Fitting a helical minibinder to a DUF4404 family protein

Oily side chains gain little from meeting unless their shapes fit closely enough to exclude water, and polar groups give up water readily only when another partner is available. A binder must solve both problems on this target, a DUF4404 family protein from Porticoccaceae, or possibly one domain of it. The site is mostly helical, with leucine, isoleucine, methionine and phenylalanine lying among polar and charged residues.

Target sequence: MTSEDLKTQIQELRQQLEYASKTDSHVKDMFGSLMEDIVVLATQGPEEVDAEGVKDQLEQRATDFENRHPRIASLMRQLMDLLAKMGI

Starting binder sequence: MSLEERARRFFLGGGDGRKSPTERLIEAMSEEDLNITLFFLRAVVFALRIWLSKNPNSRKAEKIRFFLKIVEGLVRIVEEILRRRA

Co-folded model of the target and the binder:
């Protein structure tokens, strides 16, 4: 995967976040740290966010979404349960 | 039945045409929630693909490849539901 491919995919993710946050601007804030972590992961060398970082993001996002978006939080928890069963 | 097969059935379905429990959850979402979910799942896919490219021989890599396939399948489910509602 080339540096230009990564930049394009990051730009596409940013555009999708803007679109997804149109009706609830809190969504952008809830995912701000995730986007920063993705940029760091894509631009850093071997010393980077590991799979534990994805798990931590899932836990934080499920908590953030629970009250306003309970079905999204439920999906996040289903994914967390799978990761736990896999021993991650 | 293995954990992997149980997970595949729960998230993506057993191939018998019945909707999985996770597909039923996603179908209950508003268009707003579907778009938020699509962004989130795509972000997870992107992060896992990068992690795997940097850690192809990690002890966790095979498990992460399986998890990635589950999340990729969920992306397709959300995309299909949004397409049907368009």
């Amino acid at each position: 995967m080339t540096s230009e491919d990564l930049k394009t995919q990051i730009q596409e993710l940013r555009q999708q976040l803007e679109y997804a946050s149109k009706t609830d601007s809190h969504v952008k804030d809830m995912f701000g740290s995730l986007m920063e972590d993705i940029v760091v992961l894509a631009t850093q060398g071997p010393e980077e966010v590991d799979a534990e970082g994805v798990k931590d993001q899932l836990e934080q996002r499920a908590t953030d979404f629970e009250n306003r978006h309970p079905r999204i939080a439920s999906l996040m928890r289903q994914l967390m349960d799978l990761l736990a069963k896999m021993g991650i | 039945m293995s954990l992997e097969e149980r997970a595949r059935r729960f998230f993506l379905g057993g191939g018998d045409g019945r909707k999985s429990p996770t597909e039923r959850l996603i179908e209950a979402m508003s268009e707003e929630d579907l778009n938020i979910t699509l962004f989130f799942l795509r972000a997870v896919v992107f992060a896992l693909r990068i992690w795997l490219s940097k850690n192809p021989n990690s002890r966790k890599a095979e498990k992460i490849r399986f998890f990635l396939k589950i999340v990729e399948g969920l992306v397709r489910i959300v995309e299909e539901i949004l397409r049907r509602r368009a």

The binder has 86 residues in four helices, and every mutation below is made in it. All structures and binding outcomes here are predicted by computation, and none has been measured.

1. The first candidate carries D33E in helix 3, where the aspartate hydrogen bonds to target H69 and rests against target I72. The modelled interaction gets stronger, and the mutation is carried forward in the running best. E33 keeps the I72 contact without the hydrogen bond, while binder I36 reaches target H69 and binder F40 reaches target L34. The extra methylene may let the helix settle better at unchanged charge, though the contacts do not establish this.

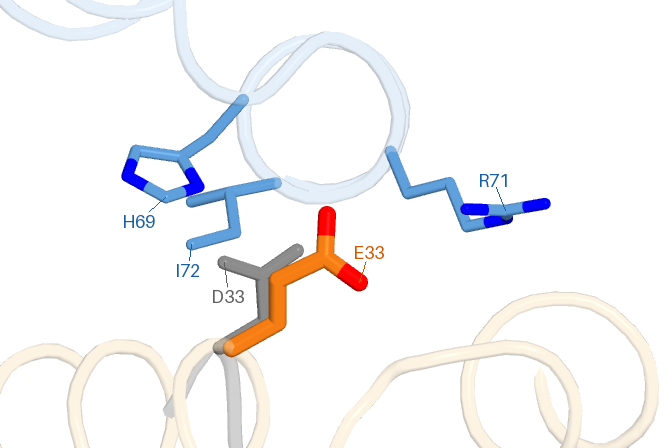
D33E beside target H69, R71 and I72, with the old side chain in gray, the new one in orange and target residues in blue. Throughout, dashed lines are the polar contacts of just the one model drawn; the discussion ignores those that don't recur across predictions.

2. L41Q puts an amide in place of a helix 3 leucine that lies against target L75. The modelled interaction is about as strong as before, and the running best stands. Glutamine only grazes L75, so this hydrophobic contact seems to contribute little.

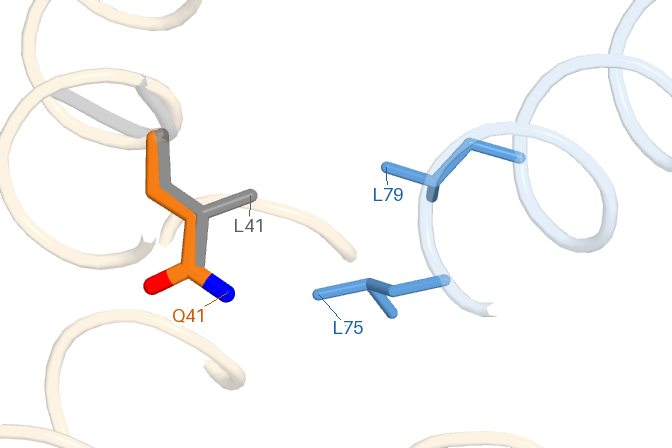
L41Q with target L75 and L79.

3. F39V replaces a helix 3 ring nestled among target L13, Q16, L17, F31 and M35. The modelled interaction gets much weaker, and the candidate is dropped. Valine meets only target L17 and A20. It is probably too short to fill the hydrophobic space that the ring occupies.

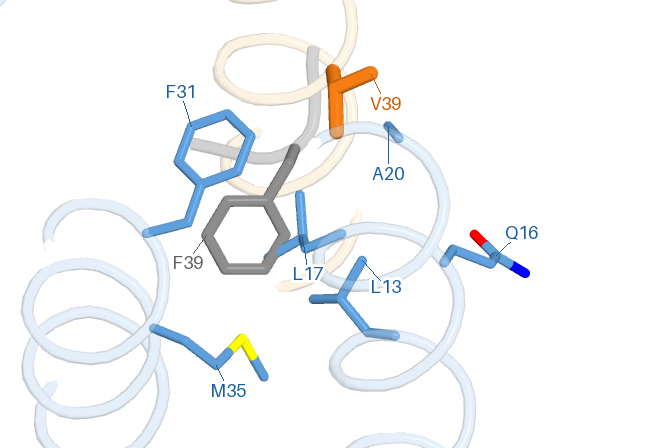
F39V among target L13, Q16, L17, F31 and M35.

4. Further along helix 3, I50M alters a residue touching target L6, L41 and A42. The result is a weaker modelled interaction, so isoleucine stays. Methionine retains L6 and L41 but loses A42, and the salt bridge from binder K60 to target D50 disappears. A flexible, unbranched chain may fit this patch less snugly.

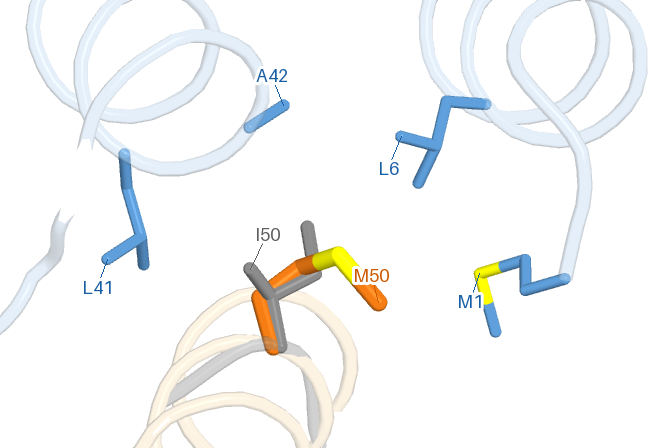
I50M near target L6, L41 and A42.

5. F39L tries leucine in place of the ring that contacts target L13, Q16, L17, F31 and M35. This candidate is rejected, with a far weaker modelled interaction. Leucine holds Q16, L17 and F31 but misses L13 and M35. Hydrophobicity alone appears insufficient without the reach and flat face of phenylalanine.

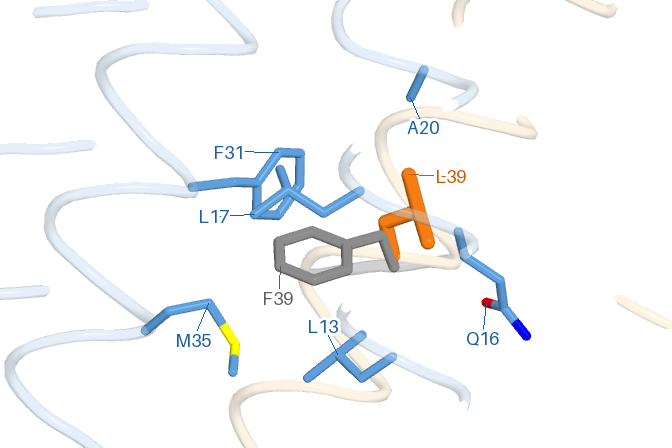
F39L with target L13, Q16, L17, F31 and M35.

6. A43V enlarges a helix 3 alanine that only brushes target L13, L34 and I38. The modelled interaction weakens sharply, and alanine is retained. Valine makes firmer contact with L34 and I38, but binder I36, F40 and L41 lose target A20, L34 and L75, respectively. Added bulk here may prop the helix away from its other partners.

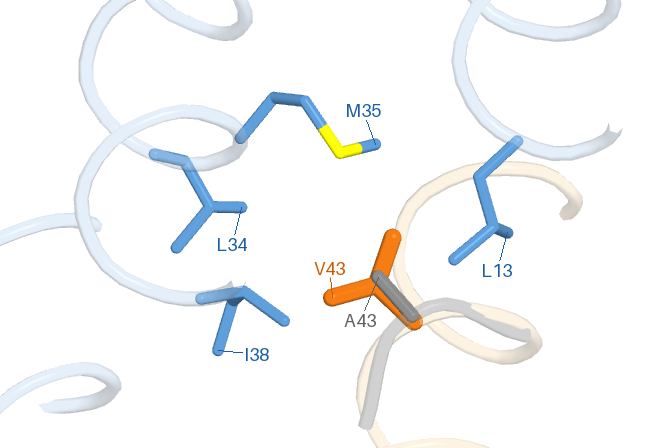
A43V facing target L13, L34 and I38.

7. In helix 1, F10H changes a ring that leans on target Q78. Modelled strength is essentially unchanged, as is the running best. Histidine hydrogen bonds to the same glutamine, suggesting that a polar contact can stand in for a nonpolar one beside this amide.

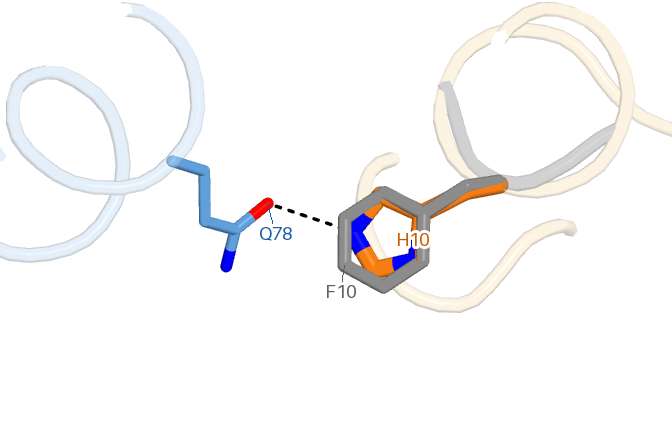
F10H next to target Q78.

8. I36L moves the branch point of a helix 3 side chain surrounded by target A20, V27, F31, F65, H69 and I72. The modelled interaction becomes much weaker, and the mutation is discarded. Leucine loses both F31 and F65 while keeping the rest. Since the two isomers are the same size, shape is the likely cause.

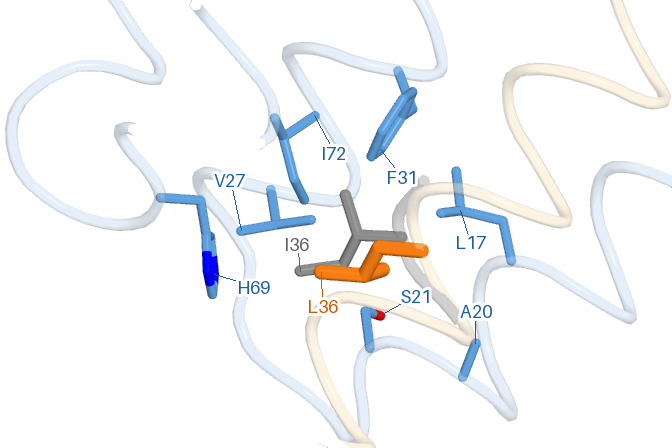
I36L among target A20, V27, F31, H69 and I72.

9. I50G removes the side chain that meets target L6, L41 and A42. A large weakening of the modelled interaction rules this candidate out. Glycine only skims A42, and binder K54 loses its hydrogen bonds to the backbone of target L41 and Q44. The change probably leaves a hydrophobic patch uncovered, and glycine may also loosen the helix.

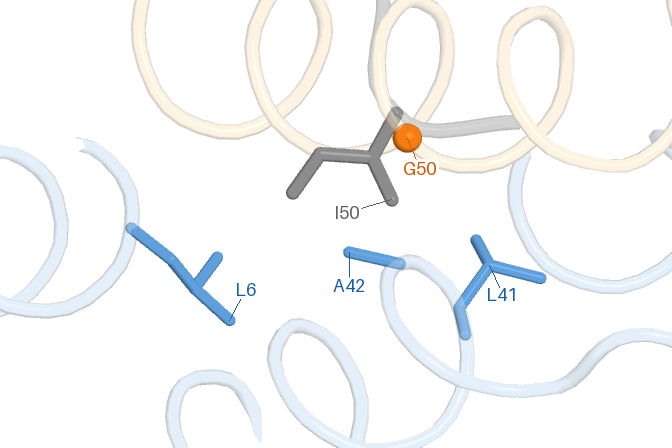
I50G beside target L6, L41 and A42.

10. F40V shrinks the helix 3 residue that contacts target F31, L34, L58 and M76. The modelled interaction is far weaker, so the ring is kept. Valine still touches F31 and M76 but reaches neither leucine, which likely leaves part of this nonpolar pocket empty.

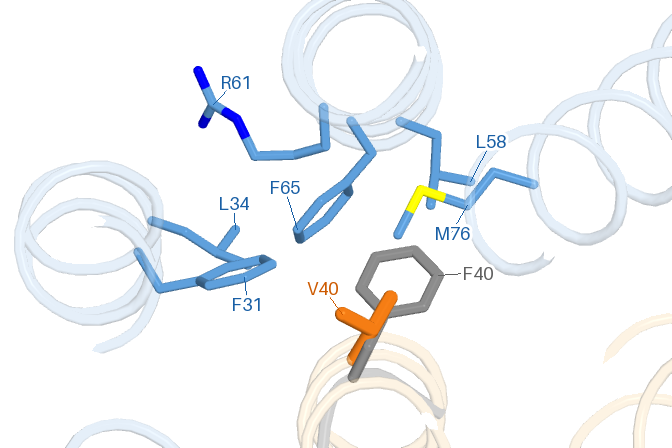
F40V with target F31, L34, L58 and M76.

11. F46Y adds a hydroxyl to a helix 3 ring lying against target L6, Q9, I10, L13 and I38. Here the modelled interaction gets much weaker, and the candidate is set aside. Tyrosine keeps only Q9 and L13. The hydroxyl may be too long or too polar for these surroundings, displacing the ring from L6, I10 and I38.

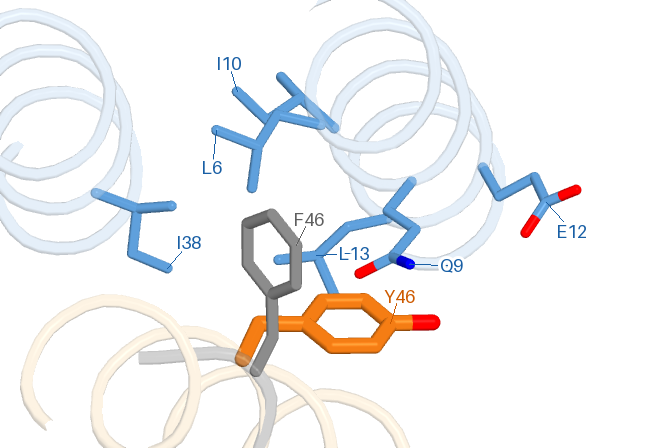
F46Y near target L6, Q9, I10, L13 and I38.

12. F39A leaves just a methyl group where the ring touches target L13, Q16, L17, F31 and M35. The modelled interaction weakens, and phenylalanine remains. Alanine contacts L17 and F31, while binder A43 moves against target L13 and L34. Every smaller replacement tried loses L13 and M35, consistent with a need for the full ring. The contacts do not clearly explain why alanine costs less than valine or leucine.

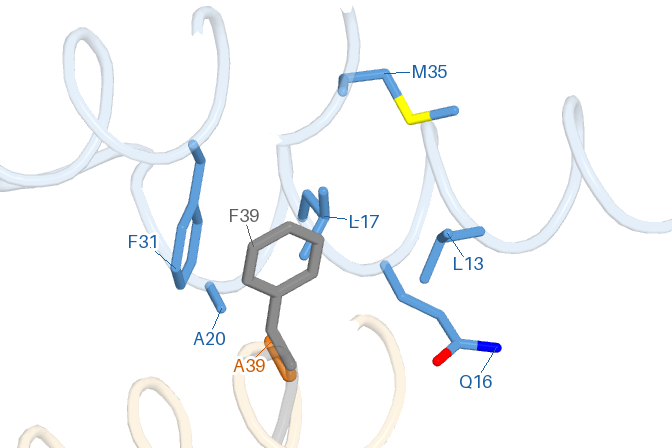
F39A among target L13, Q16, L17, F31 and M35.

13. A43F installs a ring where alanine lightly touches target L13, L34 and I38. With a weaker modelled interaction, it does not replace the running best. The ring engages target L34, M35 and I38, but binder I36 loses target A20 and F31. As with valine, bulk seems to disturb neighbouring contacts, although the ring's own contacts may offset part of the cost.

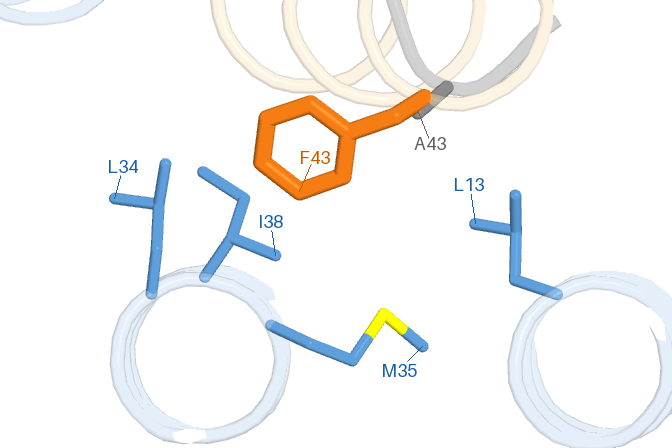
F43 and the alanine it replaces in A43F, with target L13, L34, M35 and I38.

14. F46L substitutes an aliphatic chain for the ring touching target L6, Q9, I10, L13 and I38. The modelled interaction holds roughly level, and the mutation is not carried forward. Leucine keeps Q9, I10 and I38, while binder A43 takes up contact with target L13. Read alongside tyrosine, this suggests that staying nonpolar and fitting the space matter more here than aromaticity.

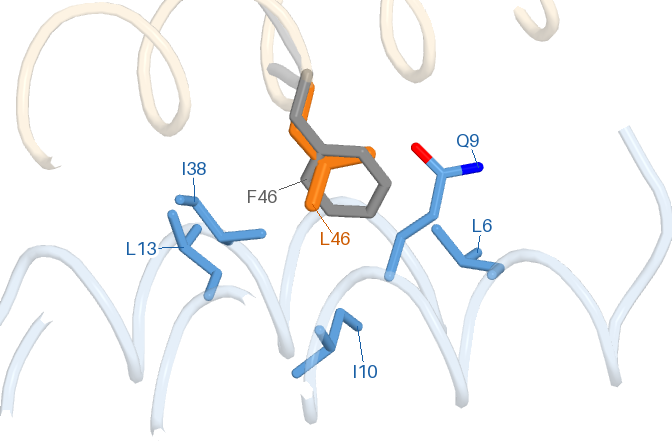
F46L with target L6, Q9, I10, L13 and I38.

15. K54Y replaces a helix 3 lysine that hydrogen bonds to the backbone of target L41 and Q44. Little changes in modelled strength, so lysine stays. Tyrosine lies against target loop residues G45 and P46, and binder W51 also meets that proline. These surface contacts may compensate for the lost hydrogen bonds.

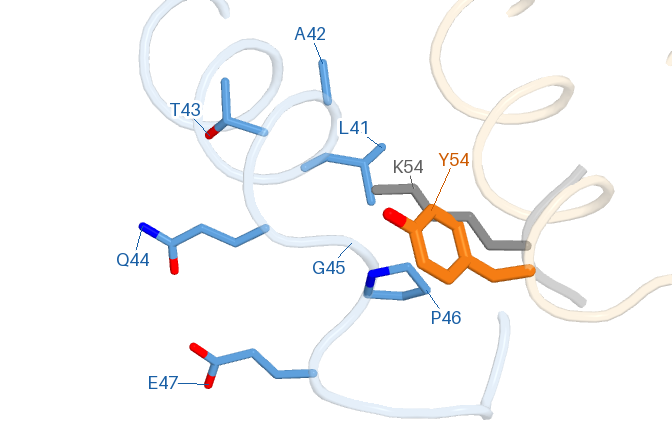
K54Y near target L41, Q44, G45 and P46.

16. I50Y brings a phenol to the position that touches target L6, L41 and A42. The modelled interaction gets far weaker, and the running best is unaltered. Tyrosine reaches target M1 and keeps L6 and A42 but loses L41, while binder W51 loses its hold on target V49 and A51. Together with methionine and glycine, this points to a patch suited to a compact, branched side chain.

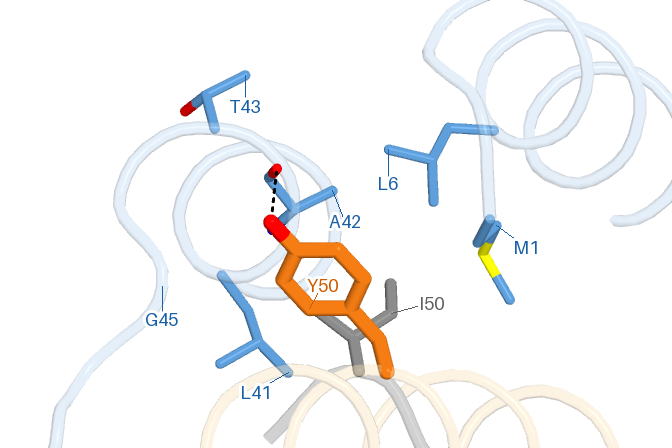
I50Y beside target M1, L6, L41 and A42.

17. F11W widens a helix 1 ring that sits against target Q78, L79 and L82. The modelled interaction comes out weaker, and the candidate is not kept. Tryptophan finds no lasting partner on the target, while binder L3 loses target K85 and M86 and binder A7 loses target L82. The larger ring apparently cannot be seated and pulls helix 1 out of contact.

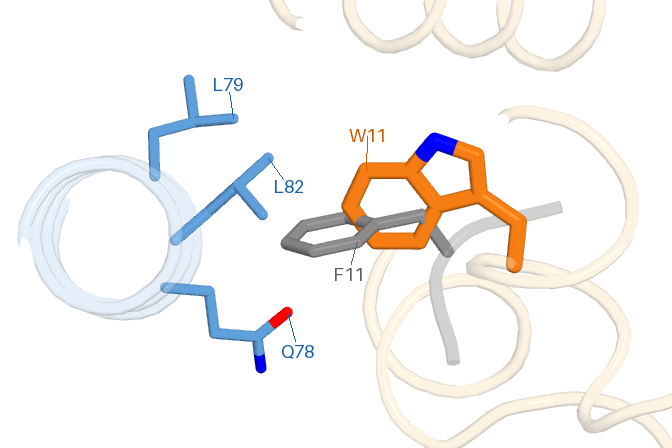
F11W with target Q78, L79 and L82.

18. A47F enlarges a helix 3 alanine that only grazes target I38 and L41. The modelled interaction gets stronger, and this candidate becomes the running best. The ring engages both residues and extends to target V49 and V54, while binder A43 gains target L13 and L34. Binder I36 loses target A20 and binder F46 loses target L13, but filling a vacant hydrophobic space probably outweighs these losses.

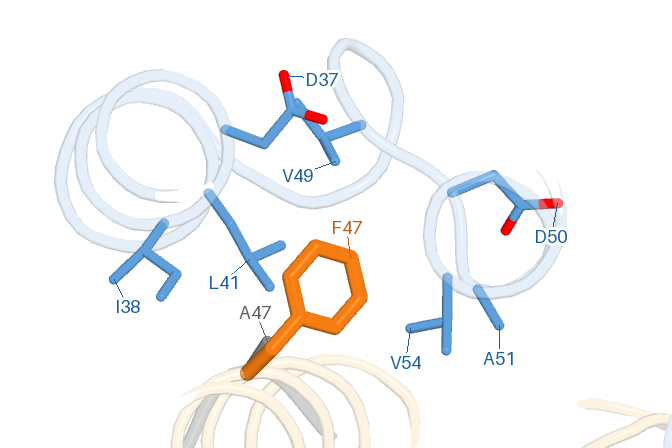
A47F among target I38, L41, V49 and V54.

The best design overall carries D33E and A47F. It is predicted to bind more strongly than the start, through a confidently modelled interface in which E33 hydrogen bonds to target H69.

Final binder sequence: MSLEERARRFFLGGGDGRKSPTERLIEAMSEEELNITLFFLRAVVFFLRIWLSKNPNSRKAEKIRFFLKIVEGLVRIVEEILRRRA

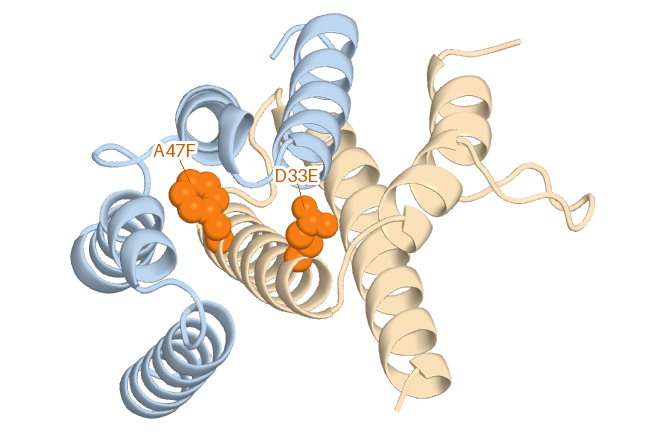
The whole final complex, with the target in pale blue, the binder in pale orange and the side chains that differ from the start as orange spheres.

The predictions favor a closely fitted hydrophobic face on binder helix 3. They call for isoleucine at 36 against target F31 and F65, phenylalanine at 39 reaching target L13 and M35, and phenylalanine at 40 reaching target L34 and L58. Further along, they favor phenylalanine at 47 against target I38, L41, V49 and V54, and isoleucine at 50 against target L6, L41 and A42. Binder position 43 does best as alanine, 46 accepts phenylalanine or leucine, and 33 prefers glutamate to aspartate. On helix 1, phenylalanine at 11 suits the surface around target L79 and L82.

Binder positions 10, 41 and 54 tolerate the different chemistry tried there. The predictions argue against shrinking 39 or 40, enlarging 11 or 43, reshaping 36 or 50, and adding a hydroxyl at 46. Added bulk is favored where it fills open nonpolar space while leaving most of the surrounding fit intact.